Student: A lone phenylalanine sits in a loop beside the helices of this site on the target, an anti-sigma factor antagonist. I want to understand how a nanobody fits against that surface.

The target sequence is: MTGEEAVVTTTAEGNVTVVGLHGEMDEDSAPLLARALAQAVEGGPRTVVDLSGADFVDSSVLHALLRAQRAHAAAGRTLVLAGPFHTGVRRLFEVTGAGTVFRMADSLATAMTC

The starting nanobody is: QLQLQESGPGLVKPSETLSLTCTVSGGSVSDGISLWGWIRQPPGKGLEWIGHIFDGGVTKYNPSLENRVTISVDTSKNQFSLKLSSVTAADTAVYYCARERVDRSRRLYIDVRGQGTLVTVSS

Modelled complex:
Amino acid sequence: MTGEEAVVTTTAEGNVTVVGLHGEMDEDSAPLLARALAQAVEGGPRTVVDLSGADFVDSSVLHALLRAQRAHAAAGRTLVLAGPFHTGVRRLFEVTGAGTVFRMADSLATAMTC
Amino acid sequence: QLQLQESGPGLVKPSETLSLTCTVSGGSVSDGISLWGWIRQPPGKGLEWIGHIFDGGVTKYNPSLENRVTISVDTSKNQFSLKLSSVTAADTAVYYCARERVDRSRRLYIDVRGQGTLVTVSS
């Protein structure tokens, strides 16, 4: 498998957990993201999901992000989505209406503090 | 097979709230990937998208209607609903519930639609 294999990474940057998405994310990879985010909500006050490496995201991945948003809110914690967002990812947020649910930043640097 | 069935009053008085329910069978309103929508067709006119609900709480509404529309889900009954407030004769239409999907080009499309129910707004 080459090129577009989905990868989810987790790193700590101070008190912020950064969960990075890479490649084409779909229903096969959504459980990876869900597990990483379930751990991230317990790890500190802020989680940043870096979507800049995501070439494709579908509604199943969006579902995992929405569940994570609800879990962070219930824990009194912050979840931020970081771009830049590929055009297809931006369109998914737009057509579903989900963009209004998330705190979003155009860069990882901005997402760390916003 | 997935089936959608509209139910609700066929006659609504002006200024009142139009309330419809769509019962989902052969699938789950909570599947996490579908958008559950409402569309309507006034007599002699084209179809008008009303709005949808995704993931049990994320809504998007037609801007021309958004101040009067509420779409919600009842997972225990496997149903979703439309409320349209302050109706006038202009809201007389055949109302359809629909399952919407997003294709890889990020376009909404309807893959399953109910048979439709006429709602007349009249004194």
């Amino acid at each position: 498998m080459t090129g577009e294999e989905a990868v989810v990474t987790t790193t700590a940057e101070g008190n912020v957990t950064v969960v990075g998405l890479h490649g084409e994310m779909d229903e096969d990879s959504a459980p990876l993201l869900a597990r990483a985010l379930a751990q991230a909500v317990e790890g500190g006050p802020r989680t940043v999901v870096d979507l800049s490496g995501a070439d494709f995201v579908d509604s199943s991945v969006l579902h995992a992000l929405l569940r994570a948003q609800r879990a962070h809110a219930a824990a009194g914690r912050t979840l931020v989505l970081a771009g830049p967002f590929h055009t297809g990812v931006r369109r998914l947020f737009e057509v579903t209406g989900a963009g209004t649910v998330f705190r979003m930043a155009d860069s990882l640097a901005t997402a760390m503090t916003c | 097979q997935l089936q959608l069935q509209e139910s609700g009053p066929g006659l609504v008085k002006p200024s009142e709230t139009l309330s419809l329910t769509c019962t989902v069978s052969g699938g789950s309103v909570s599947d996490g990937i579908s958008l559950w929508g409402w569309i309507r067709q006034p007599p002699g006119k084209g179809l008008e998208w009303i709005g949808h609900i995704f993931d049990g709480g994320v809504t998007k509404y037609n801007p021309s209607l958004e101040n009067r529309v509420t779409i919600s889900v009842d997972t225990s009954k496997n149903q979703f609903s439309l409320k349209l407030s302050s109706v006038t004769a202009a809201d007389t239409a055949v109302y359809y519930c629909a399952r919407e999907r997003v294709d890889r080009s990020r376009r909404l499309y309807i893959d399953v639609r109910g048979q439709g129910t006429l709602v007349t707004v009249s004194s």

Tutor: Every structure here, and every gain, loss or tie in binding, is a computed estimate rather than a measurement. Numbering runs sequentially along each chain, with no antibody scheme. Each design is built on and compared with the best so far, the incumbent.

Student: In the binder, CDR1's L35 rests on target T96, while CDR3's R104 forms a salt bridge with target E24 and lies against that phenylalanine, F56. With L35F and R104E, is binding tightened or loosened?

Tutor: Loosened, by the look of the prediction. F35 still meets target T96, but E104 loses the bridge and only grazes target F56. Putting one acid near another probably hurts, though the two changes aren't separated.

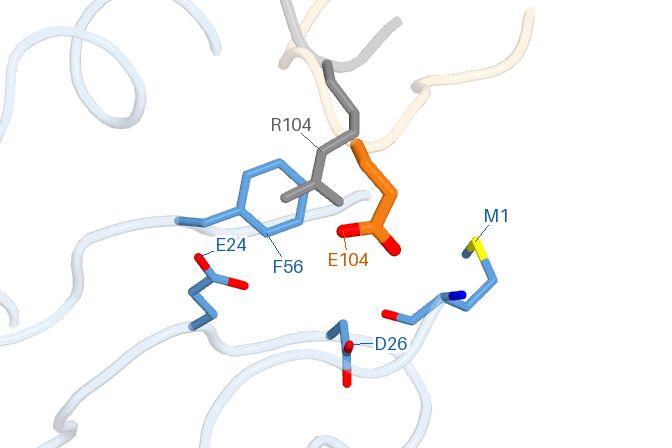
R104E near target E24, D26 and F56, with the old side chain gray, the new one orange and target residues blue. These views use one predicted model apiece and draw its polar contacts as dashes; the text goes by what most predictions agree on, which may be fewer bonds.

Student: Binder F54, in CDR2, lies against target S59, L62 and L66. Is F54E, together with L35T beside target T96, worth pursuing?

Tutor: No, it is predicted to bind far worse, and no reliable pose emerges. A charge among the target's leucines is plausibly costly, but the shorter side chain at binder position 35 may contribute.

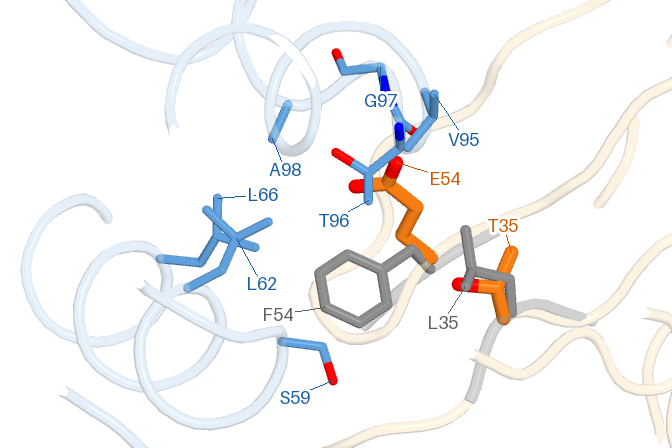
F54E and L35T laid onto the earlier design's pose, near target S59, L62, L66 and T96.

Student: Binder R106, in CDR3, touches target F56, G88, R91 and L92 and hydrogen-bonds to the backbones of V57 and G88. Would R106Y, with R104L replacing target E24's partner, alter binding?

Tutor: No, essentially no difference is predicted. L104 keeps target F56 but loses the bridge. Y106 keeps the packing and trades the target G88 bond for one from its own backbone to R91, while binder L108 reaches target V95. Gains and losses may cancel.

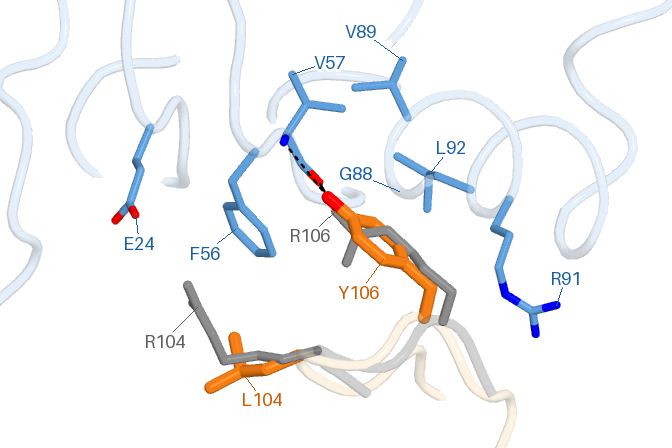
R106Y and R104L with target E24, F56, G88, R91 and L92.

Student: Binder I33, in CDR1, touches target S60 and bonds through its backbone to S59. Should I expect I33V to keep, gain or lose binding?

Tutor: Expect it to keep binding. Valine makes both contacts, so isoleucine's extra carbon seems dispensable.

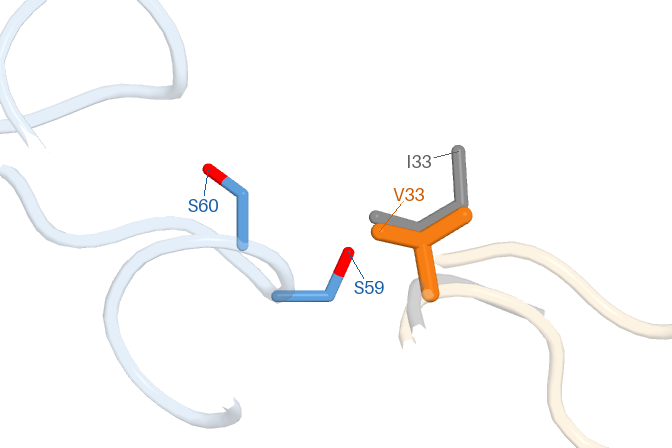
I33V beside target S59 and S60.

Student: Back to the binder's leucine on target T96: is L35Y a stronger binder?

Tutor: No, it is modelled to bind about as well, so the start remains the incumbent. Tyrosine keeps target T96 and adds a hydrogen bond to S59, but binder I33 and H52 lose their bonds to target S59 and V95. It looks like an even exchange.

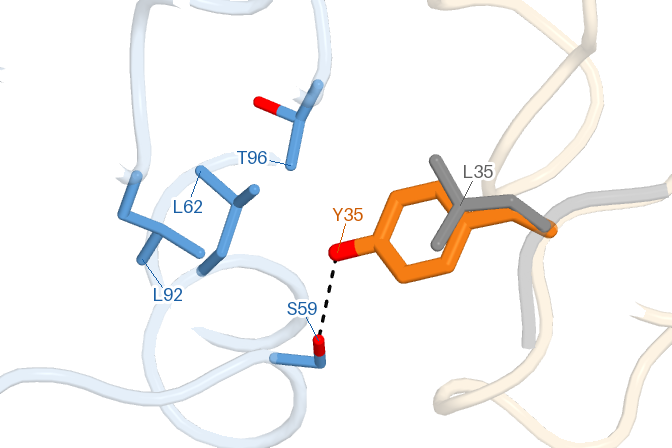
L35Y among target S59, L62, L92 and T96.

Student: R106K replaces the arginine lying among target F56, G88, R91 and L92. Does that tighten or loosen binding?

Tutor: It tightens it, in the prediction, and this design becomes the incumbent. Lysine keeps those neighbors and the target V57 bond, loses the G88 bond, and bonds through its backbone to R91. Binder L108 also meets target V95. Perhaps the slimmer tip lets CDR3 settle better.

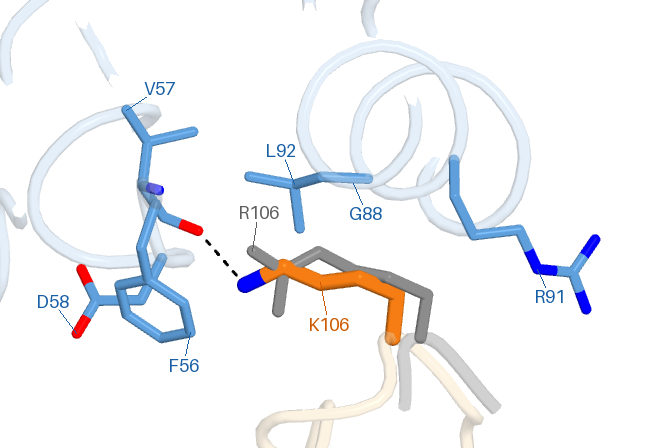
R106K with target F56, V57, G88, R91 and L92.

Student: Is the same swap worth pursuing at binder R104, which bridges to target E24 and leans on F56?

Tutor: No, R104K is predicted to bind worse. Lysine finds no lasting contact, and binder I33 loses its bond to target S59. Positive charge alone seems insufficient; arginine's longer reach and flat tip may serve the acid and the ring together.

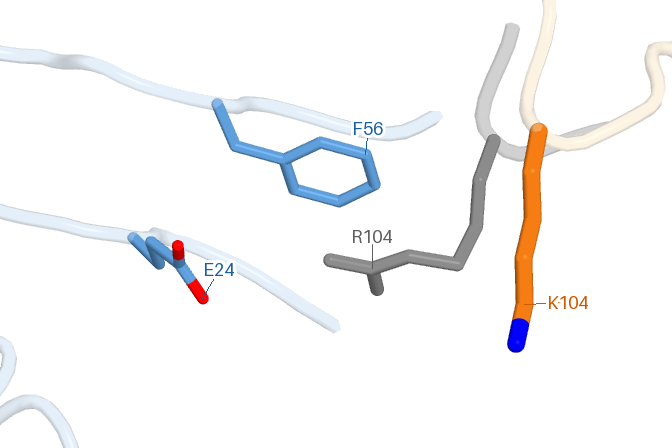
R104K near target E24 and F56.

Student: Binder K106 touches target F56, G88, R91 and L92, and binder L108 rests on target V95. Would K106Q with L108Y bind differently from the incumbent?

Tutor: Yes, far more weakly, as computed. Q106 retains only target F56 and G88, without either hydrogen bond. Y108 stays on target V95, but binder V102 leaves it. A polar amide may suit this patch poorly, or tyrosine may crowd the loop.

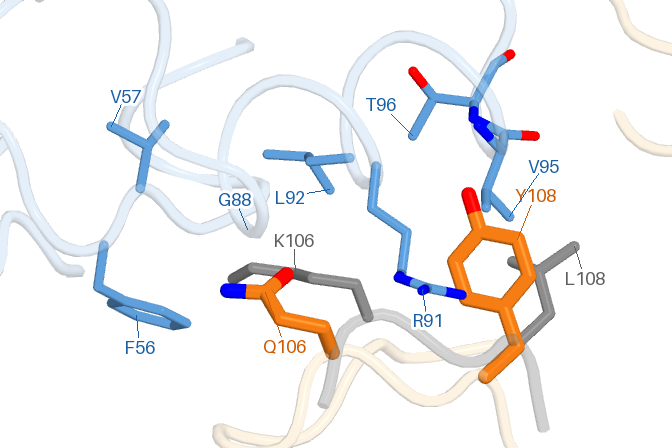
K106Q and L108Y with target F56, G88, R91, L92 and V95.

Student: F54L removes the binder's ring from target S59, L62 and L66. Is it expected to keep, gain or lose binding?

Tutor: It is expected to lose some. Leucine touches target L66 and T96 but no longer L62, and binder D55 loses its bond to target H63. New polar contacts elsewhere apparently don't compensate. The ring probably fills this hydrophobic surface more completely.

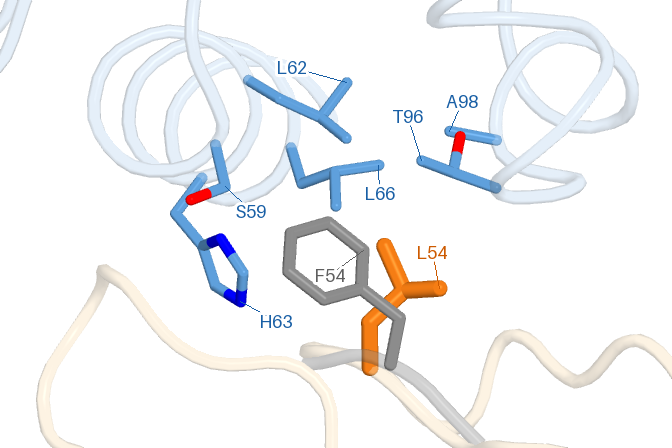
F54L among target S59, L62, H63, L66 and T96.

Student: In CDR2, binder D55 bonds to target H63, touches L66 and bridges to R70. Binder K60 bonds to target E94's backbone and lies along T96 and G97. Does D55H with K60Y make a stronger binder?

Tutor: No, a much weaker one is predicted, with no dependable placement on the target. Removing two charged anchors could explain that, but neither change can be singled out.

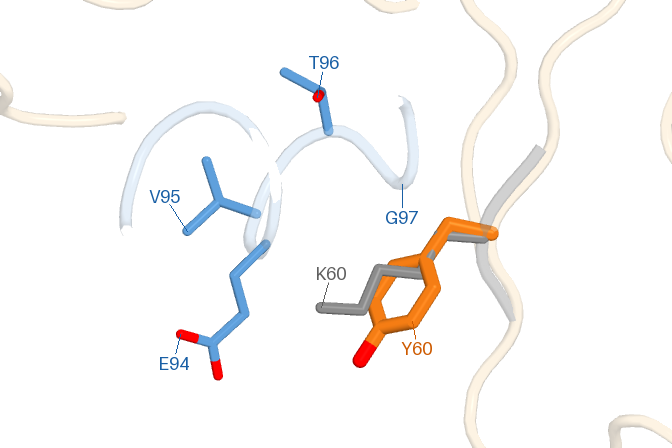
K60Y laid onto the earlier design's pose, near target E94, V95, T96 and G97.

Student: Binder G56, also in CDR2, has no consistent contact with the target. With G56T, is binding tightened or loosened?

Tutor: Tightened, going by the model, so G56T joins R106K in the incumbent. Threonine only brushes target L66, R67 and R70. However, binder F54 trades target S59 for H63 and T96, and binder S34 gains a backbone bond to target H63. The benefit may come largely from repositioning its neighbors.

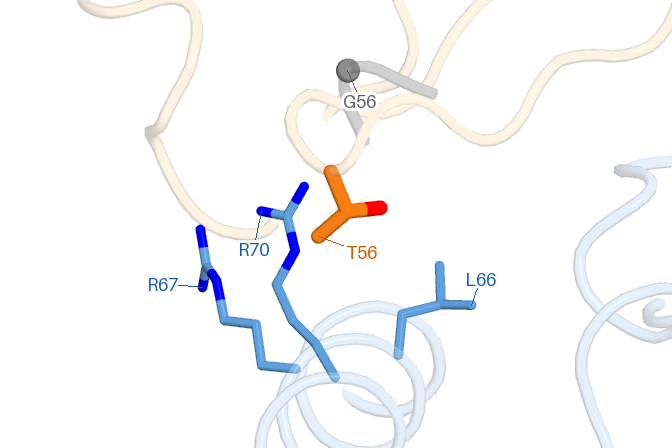
G56T beside target L66, R67 and R70.

Student: That CDR1 serine now bonds to target H63 through its backbone. Is S34Q worth pursuing?

Tutor: No, its computed binding is far worse. Glutamine holds no stable contact, and binder V102 loses contacts with target D58 and S59. Even a backbone bond can depend on the side chain: something larger may shift the surrounding loops.

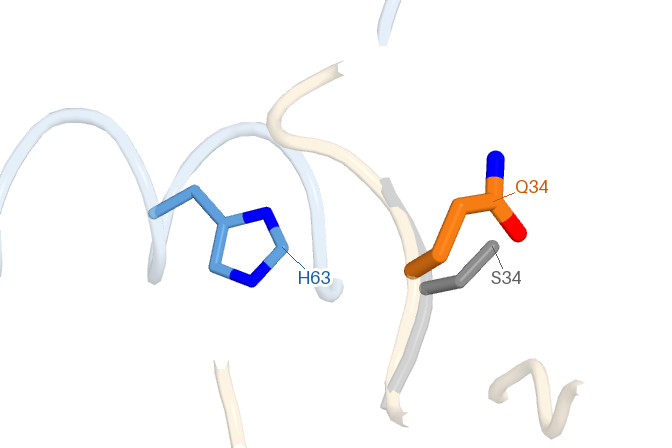
S34Q near target H63.

Student: In the incumbent, binder T56 skims target L66, R67 and R70, and binder K106 now touches only target F56. Would T56I with K106I bind any differently?

Tutor: Yes, more strongly in the prediction, and both changes carry forward. I56 sits against target L66 and R70. I106 contacts target F56, R91 and L92, with a backbone bond to R91. Each isoleucine plausibly suits a leucine and an arginine's hydrocarbon stem, though their separate contributions are unknown.

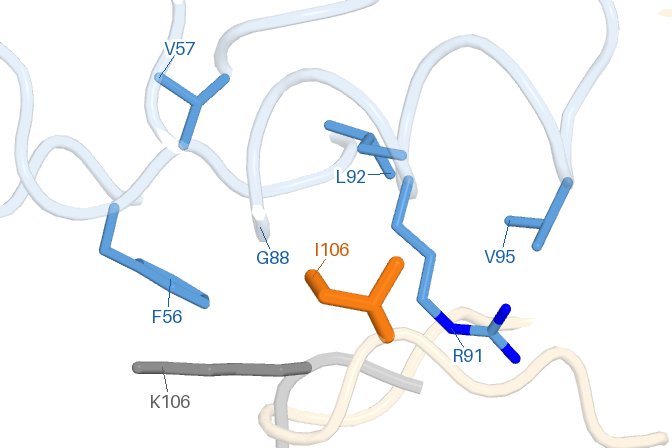
K106I with target F56, G88, R91 and L92.

Student: Binder D55 now bridges to target R67, and binder I106 covers target F56, R91 and L92. Should D55W with I106W keep, gain or lose binding?

Tutor: It is expected to lose a great deal. W55 bonds to target H63, and W106 packs broadly, but the R67 bridge goes, as do the backbone bonds from binder G32 and S34 to target H63. Lost charge pairing or excess bulk may outweigh the new contacts.

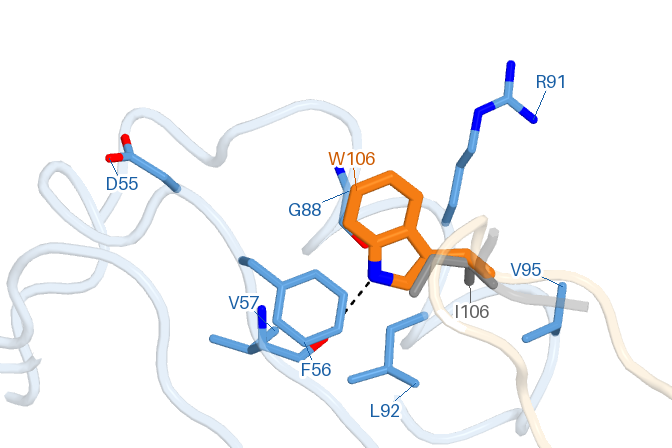
I106W among target F56, V57, G88, R91 and L92.

Student: Returning to binder S34 and its backbone bond to target H63, is S34F a stronger binder?

Tutor: No, it is modelled as far weaker. The ring finds no steady partner, and binder G32 and F54 also lose target H63. Taken with glutamine, this suggests there is little room here, whether the side chain is polar or not.

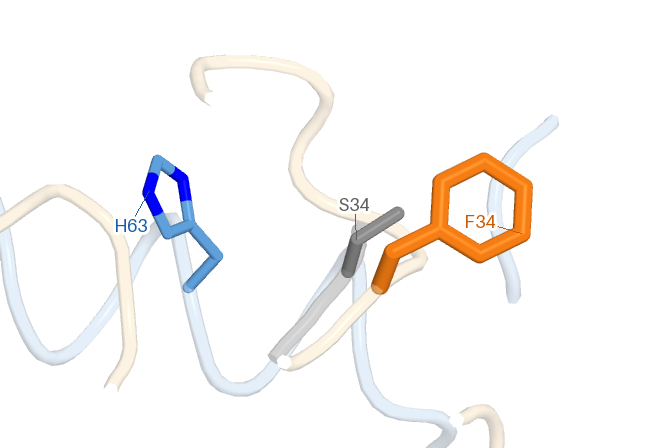
S34F near target H63.

Student: Binder I33 touches target S60 and bonds to S59, while binder I106 lies on target F56, R91 and L92. With I33A and I106M, is binding tightened or loosened?

Tutor: Seemingly neither, as computed, so the incumbent stays. Alanine keeps the backbone bond but leaves target S60. Methionine touches target F56, G88 and V89. Both positions may tolerate these shapes, or the effects may offset each other.

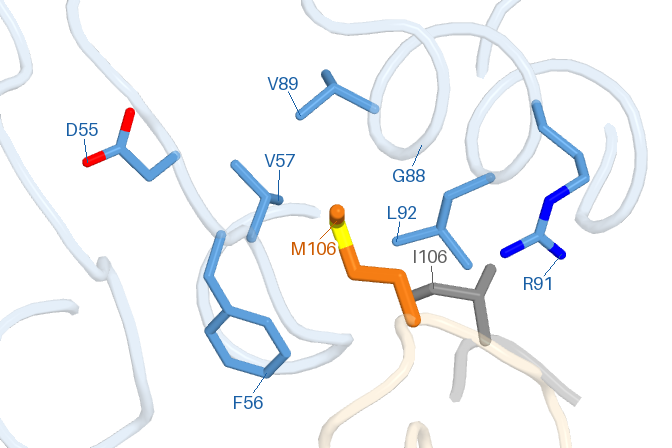
I106M with target F56, G88, V89, R91 and L92.

Student: R104F replaces the arginine that pairs with target E24 and rests on F56. Is it worth pursuing?

Tutor: No, predicted binding is far worse. The ring keeps target F56 but cannot make the bridge, and binder L108 leaves target V95. The bridge probably matters, though the design with R104L and R106Y holds level without it, so shape or compensation may count too.

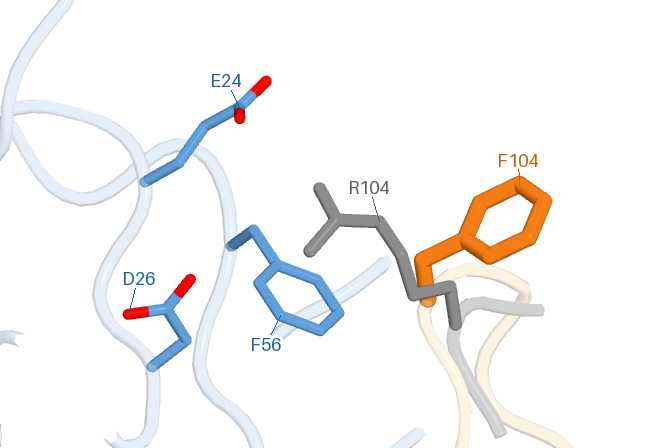
R104F near target E24, D26 and F56.

Student: Which design comes out best overall?

Tutor: The one carrying G56I and R106I relative to the start. It is predicted to bind far better than the starting nanobody, with a confidently modelled interface.

Its sequence is: QLQLQESGPGLVKPSETLSLTCTVSGGSVSDGISLWGWIRQPPGKGLEWIGHIFDIGVTKYNPSLENRVTISVDTSKNQFSLKLSSVTAADTAVYYCARERVDRSIRLYIDVRGQGTLVTVSS

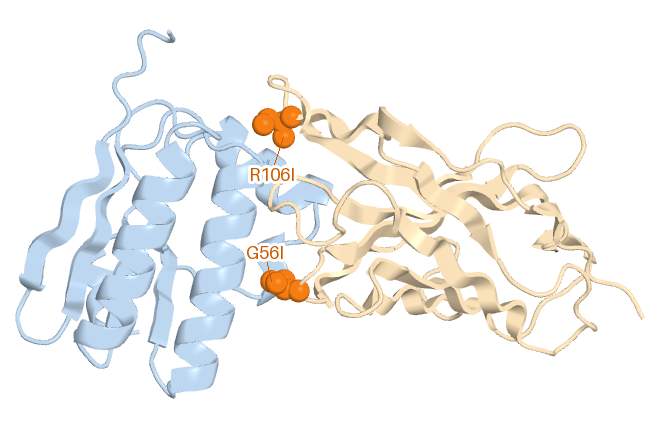
The whole final complex, with the target pale blue, the binder pale orange and the side chains changed by G56I and R106I as orange spheres.

Student: So what does this target want from a binder?

Tutor: The predictions favor two hydrophobic patches with polar contacts around them. In CDR2, they favor aromatic F54 against target L62, H63 and L66, with I56 against target L66 and R70. In CDR3, they favor I106 against target F56, R91 and L92, although that position accepts several side chains, and the isoleucines are supported only as a pair.

Around those patches, they favor arginine at binder 104 for target E24, and a small serine at binder 34, its backbone bonded to target H63. Binder D55 and K60 look worth keeping for a target arginine and the backbone around target E94, though neither is changed alone. Binder positions 33 and 35 allow some variation.

The predictions argue against enlarging binder S34, shrinking or charging F54, and replacing R104 with lysine, phenylalanine or probably an acid. They also warn against adding bulky rings at the expense of existing salt bridges and hydrogen bonds.